The target is the LexA repressor from Oxalobacteraceae, possibly a single domain of it: MYQYRRDRLLALIREHYDNTRKKISDVSGWSEARISQILSPTYREGRAFSEKIARKLEADLQLDSMYFDQGAAPDQAAMAARALAGVQPVVVEDGEDERFYPIRKVKLRLSAGITGFAIEPETHDGSTISVPRSWVERNGYHPEKLVAIKVKGESMEPALYEDDVVIINTADNRPADGIVFAINYEGEPVVKRMARDIGEWWLTSDNPDQRKYHRKLCRGNECLIVGRVVRKESDRI

The starting design is a 69-residue, three-helix minibinder: SEEFYQNLLRSLLILNGYFQYDVAQGQYDEEDVKEFKRTAEEIIEMAKRGESEEKVLDALDDLEEKFGR

Computed backbone of the complex, before any changes:
């Protein structure tokens, strides 16, 4: 079964993605490394391309369910229609739900102890935020590397208001001067502007109330840079 | 290394965010939550006691396959 799935995926990449893993990676939102892992006959003894993984990849590529496990040749009429749609108006104006990626709203909290981190259960509302596919592709983002969080508090006003939703590119986690990041600071998720000063990285707040929102040193395991904030959705005008 | 450990913690943080999302959707029960917590904490301890980076990453990949996207 695993080898059959790998062969089907290789054929798909060859026939529909110009035999290029980057192209299928860009469309699926899966990293090239992950694509290589599931194609490997040796990684995890060739068992990485499990049924669960196959169903997820089918959904992310918008393939029919069980595509990778079908024993018969694909329906040639359906394959031809997909190829024509891919060359023809699908690029121009296909269905509206195909024009968006749903980004999961997550909570980025860990309990931090003196000796390390602990994982604690958290309540989650299970919602998503949709972003235009064209925006993701134009910026070279991978949808699987994007997460969303809800802004808490007033520290980043007027740039960000409470209940704004920000999109974080978790692939871009190096500090940069003047840039807004999502950070886990002492176990708590925060959104702050980073600044380089006196040889150190600092978390700064855009709110001018410096008595309430003083800067904090970002160093070590108590300051985990999750990723760069790249988009916001706000009801505040 | 310190950079490896920080990257491990970041990966577990993001994975936990996805896992808790799936728990809220009803995909996992209380025993699954206990297993996820225990396994994630063991991965952290493996790294702290100096187990090879390959072993630590393999354990993280196993956790991600079982409970991740």
């Amino acid at each position: 079964m695993y080898q059959y799935r790998r062969d089907r995926l290789l054929a798909l990449i060859r026939e529909h993605y110009d035999n290029t893993r980057k192209k299928i990676s860009d469309v699926s939102g899966w990293s090239e490394a992950r694509i290589s892992q599931i194609l490997s006959p040796t990684y995890r003894e060739g068992r990485a391309f499990s049924e669960k993984i196959a169903r997820k990849l089918e959904a992310d590529l918008q393939l029919d369910s069980m595509y990778f496990d079908q024993g018969a040749a694909p329906d040639q009429a359906a394959m031809a229609a997909r190829a024509l749609a891919g060359v023809q108006p699908v690029v121009v104006e296909d269905g509206e739900d195909e024009r968006f990626y749903p980004i999961r709203k997550v909570k980025l909290r860990l309990s931090a102890g003196i000796t390390g981190f602990a994982i604690e259960p958290e309540t989650h509302d299970g919602s998503t935020i949709s972003v235009p596919r064209s925006w993701v592709e134009r910026n070279g983002y991978h949808p699987e590397k994007l997460v969303a969080i809800k802004v808490k508090g007033e520290s980043m006003e007027p740039a960000l208001y409470e209940d704004d939703v920000v999109i974080i590119n978790t692939a871009d986690n190096r500090p940069a001067d003047g840039i807004v990041f999502a950070i886990n600071y002492e176990g708590e998720p925060v959104v702050k502007r980073m600044a380089r000063d006196i040889g150190e990285w600092w978390l700064t707040s855009d709110n001018p109330d410096q008595r309430k929102y003083h800067r904090k040193l970002c160093r070590g395991n108590e300051c985990l840079i999750v990723g760069r904030v790249v988009r916001k959705e706000s009801d505040r005008i | 290394s310190e950079e490896f450990y920080q990257n491990l913690l970041r990966s577990l943080l993001i994975l936990n965010g996805y896992f808790q999302y799936d728990v809220a959707q009803g995909q996992y029960d209380e025993e699954d939550v206990k297993e996820f917590k225990r396994t994630a904490e063991e991965i952290i301890e493996m790294a702290k006691r100096g187990e090879s980076e390959e072993k630590v990453l393999d354990a993280l990949d196993d956790l991600e396959e079982k409970f991740g996207r």

Binder helix 1 lies across a largely hydrophobic target surface that includes Leu108, Leu110, Leu224 and Val226. Helix 2 follows the target loop from Thr115 to Glu120, and helix 3 reaches target Ser50. All structures and outcomes here come from computational prediction, and none has been confirmed by experiment.

## Candidate 1: L13I

Binder Leu13, in helix 1, rests against target Leu108, Arg109, Leu110 and Asn184. Changing it to isoleucine is predicted to impair binding, so the starting design remains the parent sequence, on which the next edit is made. The binder adopts another pose, with Ile13 meeting target Gly116 and Leu224. Branching close to the backbone may fit poorly in this background.

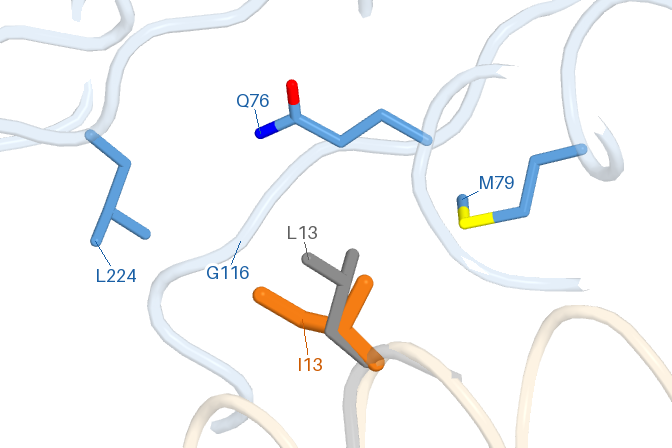
L13I near target Gly116 and Leu224, with the old binder overlaid on the new pose, the old side chain gray, the new one orange and target residues blue. Each close-up shows one of several predicted models, with close polar atoms joined by dashes; only those that persist from model to model count as bonds in the text.

## Candidate 2: E45R

Binder Glu45, in helix 2, has no consistent target partner. With arginine here, predicted affinity rises, and E45R enters the parent sequence. Arg45 lies against target Thr115, as does the binder's Lys48. The longer side chain probably helps by reaching the loop.

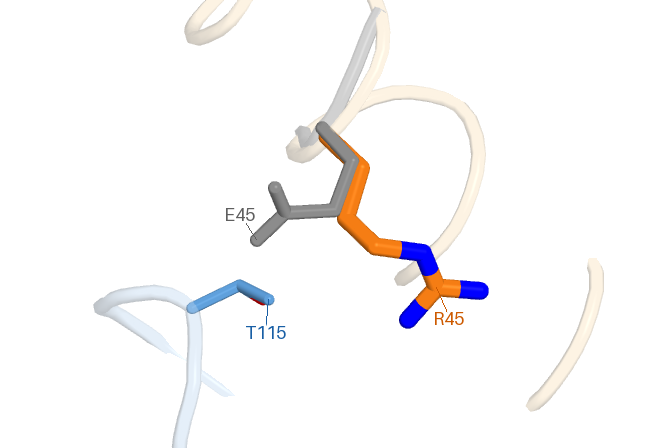
E45R beside target Thr115, with the old binder overlaid on the new pose.

## Candidate 3: E41Q

Binder Glu41, in helix 2, touches target Ala118 and hydrogen-bonds to the Ile119 backbone, but sits near the like-charged Glu120. Glutamine leaves predicted affinity about the same and is not kept. Gln41 only grazes target Thr115 and Phe117, and binder Lys37 loses its salt bridge to target Glu120. Reduced repulsion and new contacts with Phe117 elsewhere may offset the losses.

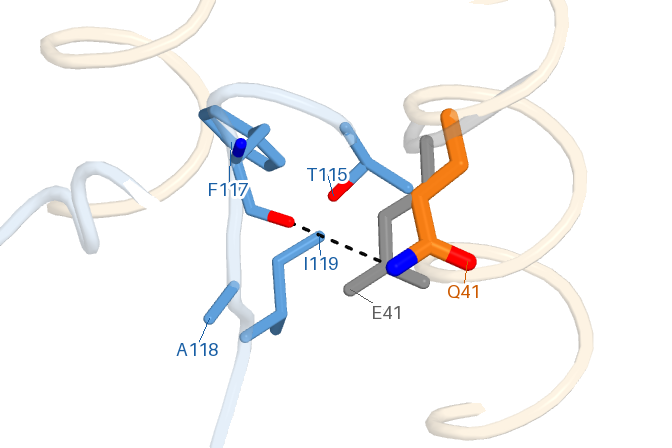
E41Q among target Thr115, Phe117, Ala118 and Ile119.

## Candidate 4: N16W

Tryptophan replaces binder Asn16, a helix 1 residue that contacts target Ile119. The modelled interaction gets weaker, and the edit is dropped. Trp16 retains that contact and hydrogen-bonds to the target's Arg109 backbone, but binder Gln6 and Leu9 lose hold of target Leu224 and Phe117, respectively. The bulky ring may unsettle the helix's seating.

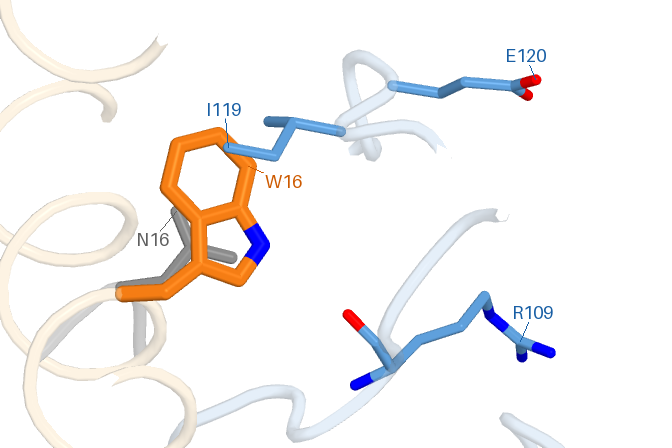
N16W with target Arg109, Ile119 and Glu120.

## Candidate 5: E41V

Binder Glu41, which meets target Ala118 and the Ile119 backbone, becomes valine. Predicted affinity falls sharply, so glutamate stays. Val41 makes no lasting contact, the pose shifts, and binder Gln6 and Leu9 lose contacts too. A short, branched side chain probably cannot span the gap to the loop.

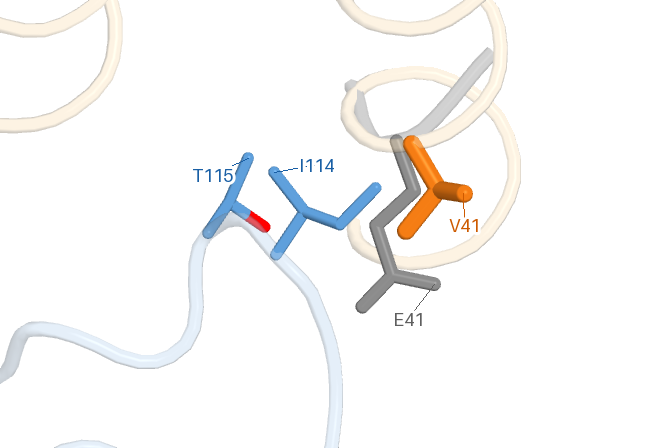
E41V near target Ile114 and Thr115, with the old binder overlaid on the new pose.

## Candidate 6: Y5F/E41Q

Binder Tyr5, in helix 1, leans on target Asn221, while Glu41 engages target Ala118 and Ile119. Editing both is predicted to be very harmful, and neither edit is kept. In a shifted pose, Phe5 scarcely reaches Asn221 and Gln41 skims target Gly113 and Ile114. Since E41Q alone is neutral, the missing tyrosine hydroxyl is the likely cause, by itself or in combination.

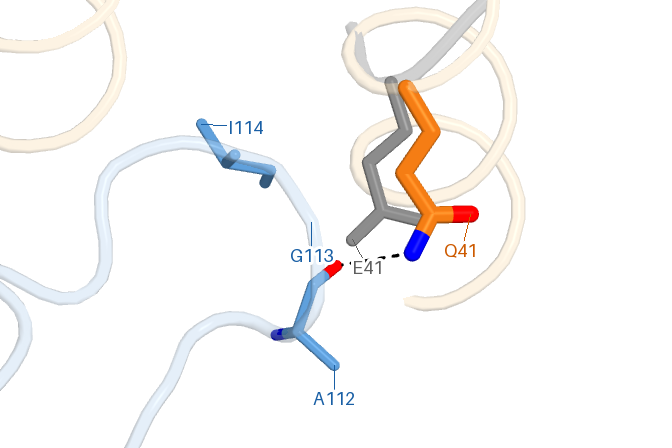
The E41Q edit near target Ala112, Gly113 and Ile114, with the old binder overlaid on the new pose.

## Candidate 7: I44V

Binder Ile44, in helix 2, sits against target Phe117. Trimming it to valine is predicted to be harmless but brings no gain, so the parent sequence stands. Val44 still meets the ring, now joined by binder Leu12, which suggests that the smaller hydrophobic side chain suffices.

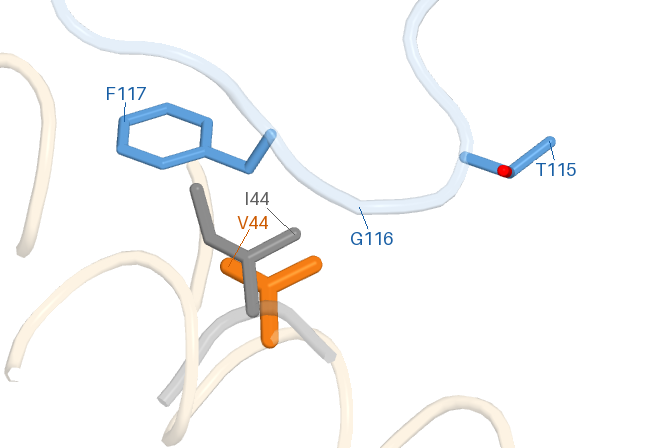
I44V beside target Thr115, Gly116 and Phe117.

## Candidate 8: L9P

Binder Leu9, in helix 1, bridges target Phe117 and Leu224. Predicted affinity is much lower with proline, which is discarded. The binder takes a different pose in which Pro9 just brushes target Ile114 and Gly116. Proline lacks a backbone amide hydrogen and probably distorts the helix, besides removing leucine's hydrophobic reach.

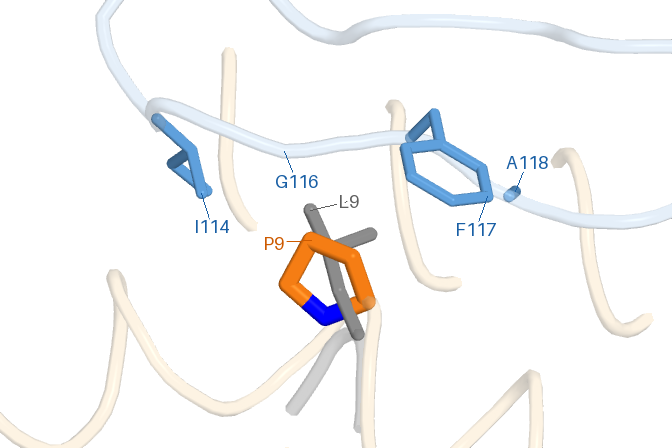
L9P near target Ile114, Gly116 and Phe117, with the old binder overlaid on the new pose.

## Candidate 9: E41M

Methionine replaces binder Glu41 next to target Ala118 and Ile119. The edit is predicted to be harmful and is set aside. Met41 contacts target Phe117 instead, and binder Tyr18 and Tyr21 each lose a hydrogen bond to the target backbone. Taken with glutamine and valine, this suggests that position 41 prefers a polar tip.

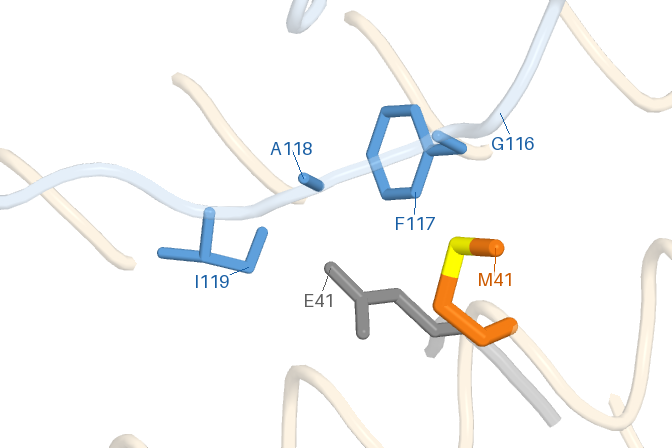
E41M with target Phe117, Ala118 and Ile119.

## Candidate 10: L13I/E64Q

Binder Leu13 contacts target Leu108, Arg109, Leu110 and Asn184, whereas Glu64, in helix 3, has no stable partner. The modelled interaction gets much stronger, and both edits join E45R in the parent sequence.

Ile13 nestles against Leu108, Leu110 and Asn184, and Gln64 reaches target Met1. The pose shifts, bringing binder Asn7 to target Met66 and binder Glu54 to target Lys52. Removing a negative charge may let helix 3 settle near target Glu51, though this candidate cannot separate the two edits.

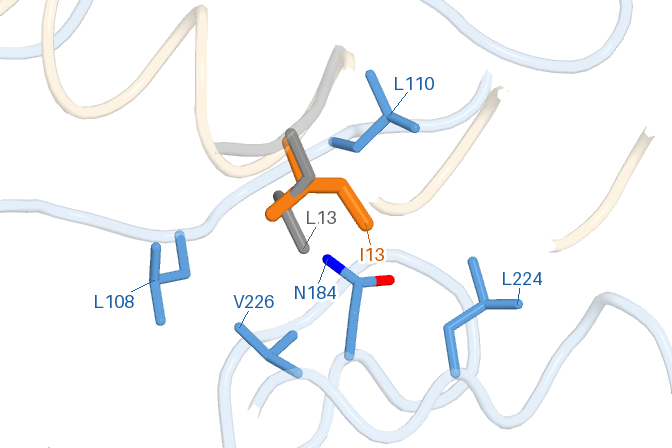
The L13I edit among target Leu108, Leu110 and Asn184, with the old binder overlaid on the new pose.

## Candidate 11: R45E

Binder Arg45, which touches target Thr115, reverts to glutamate. Predicted affinity falls steeply, so arginine is retained. Glu45 finds no regular partner, the pose moves, and binder Arg10 loses its hydrogen bond to the target's Ile225 backbone. Arginine's hold on the loop appears to help position the whole binder.

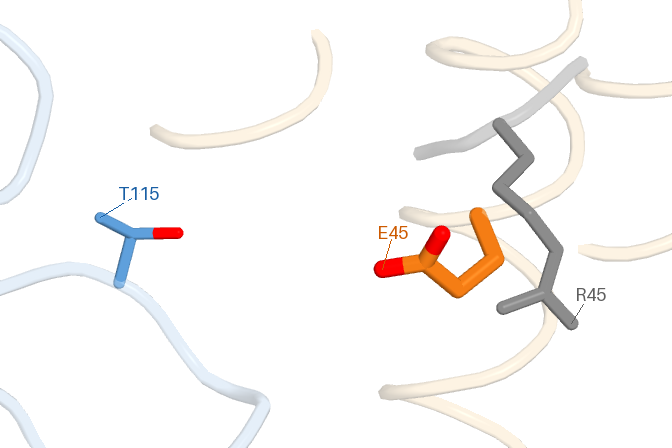
R45E beside target Thr115.

## Candidate 12: Q64F

Binder Gln64, in contact with target Met1, becomes phenylalanine. Predicted affinity is essentially unchanged, and the parent sequence keeps glutamine. Phe64 touches target Met1 and Glu51. Two such different side chains may be interchangeable because both are uncharged.

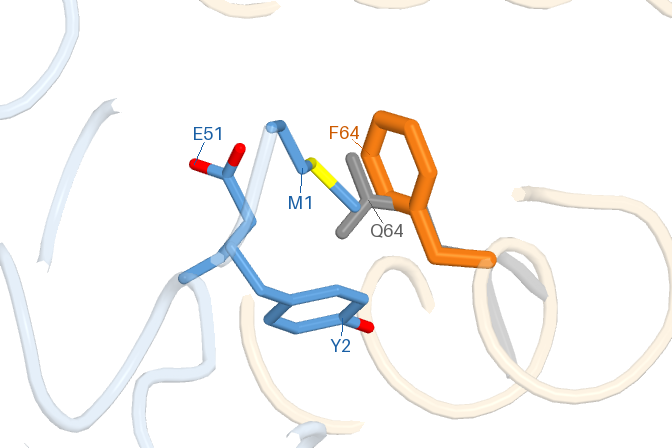
Q64F with target Met1, Tyr2 and Glu51.

## Candidate 13: K48T

Binder Lys48, in helix 2, hydrogen-bonds to the backbone of target Thr115. Threonine is predicted to impair binding severely and is not adopted. Thr48 has no persistent contact, and the binder sits in a different pose. Threonine is probably too short to anchor the loop.

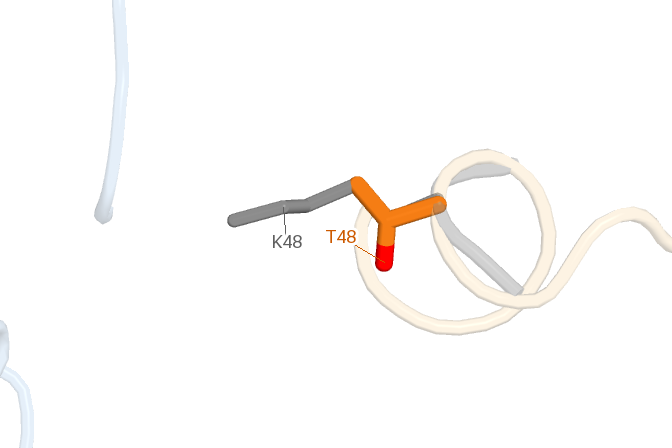
K48T, with the old binder overlaid on the new pose and no target residue close enough to draw.

## Candidate 14: I13M/I14T

Binder Ile13 meets target Leu108, Leu110 and Asn184, and its neighbour Ile14 covers target Thr170 and Val226. With both edited, predicted affinity is far lower, and the isoleucines stay. In the shifted pose, Met13 keeps only Leu110, and Thr14 moves to target Met1. Poorer hydrophobic fit is a plausible cause, but neither edit can be blamed alone.

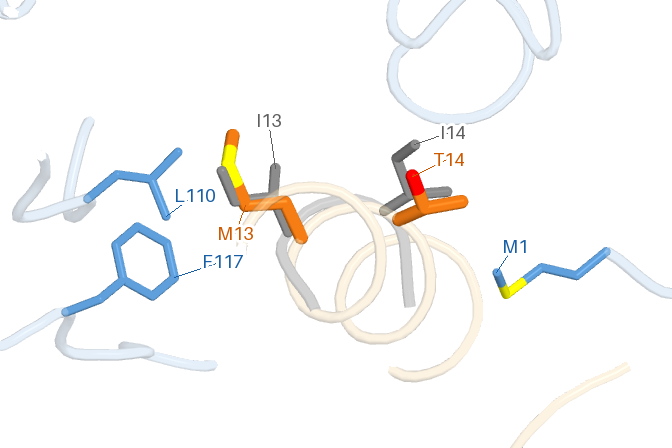
I13M/I14T near target Met1, Leu110 and Phe117, with the old binder overlaid on the new pose.

## Candidate 15: I13L

Binder Ile13, against target Leu108, Leu110 and Asn184, returns to leucine. The modelled interaction gets much weaker, so isoleucine remains. Leu13 touches the same residues plus target Arg109, and the contacts do not explain the loss. The result does show that E64Q alone cannot account for candidate 10's gain.

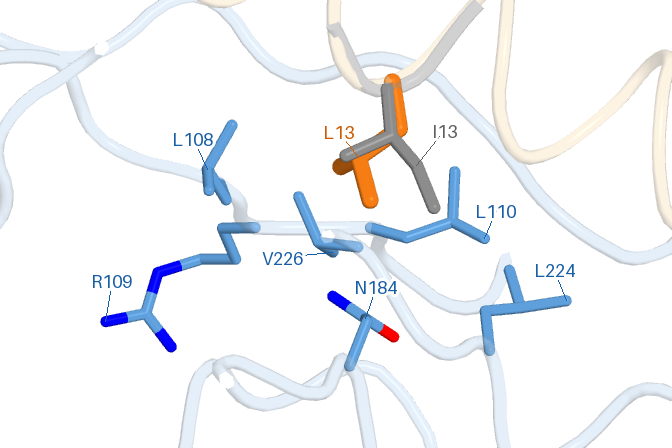
I13L among target Leu108, Arg109, Leu110 and Asn184.

## The resulting design

The best design overall is candidate 10, carrying L13I/E45R/E64Q: SEEFYQNLLRSLIILNGYFQYDVAQGQYDEEDVKEFKRTAEEIIRMAKRGESEEKVLDALDDLQEKFGR

Its predicted affinity is far higher than the starting design's, and its interface is modelled with confidence.

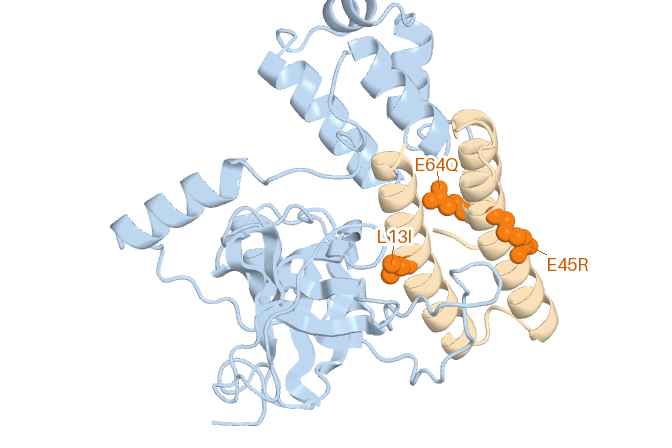
The final complex, with the target pale blue, the binder pale orange and the L13I/E45R/E64Q side chains as orange spheres.

## What the target wants

On binder helix 1, the predictions favor aliphatic side chains at positions 9, 13 and 14, facing target Leu108, Leu110, Leu224 and Val226. Position 13 depends on context: isoleucine is preferred alongside Arg45 and Gln64, but leucine in the starting design. Binder Tyr5 appears worth keeping. Tyr18 and Tyr21 contact target Arg104 and hydrogen-bond to the target backbone, though neither is varied here.

On helix 2, they favor long, basic residues at 45 and 48 to reach target Thr115, glutamate or glutamine at 41, and isoleucine or valine at 44 against target Phe117. On helix 3, glutamine and phenylalanine serve equally at 64, while binder Glu54 and Asp58 form modelled salt bridges with target Lys52.

The predictions argue against proline at binder position 9, tryptophan at 16, hydrophobic residues at 41, glutamate at 45 and threonine at 48.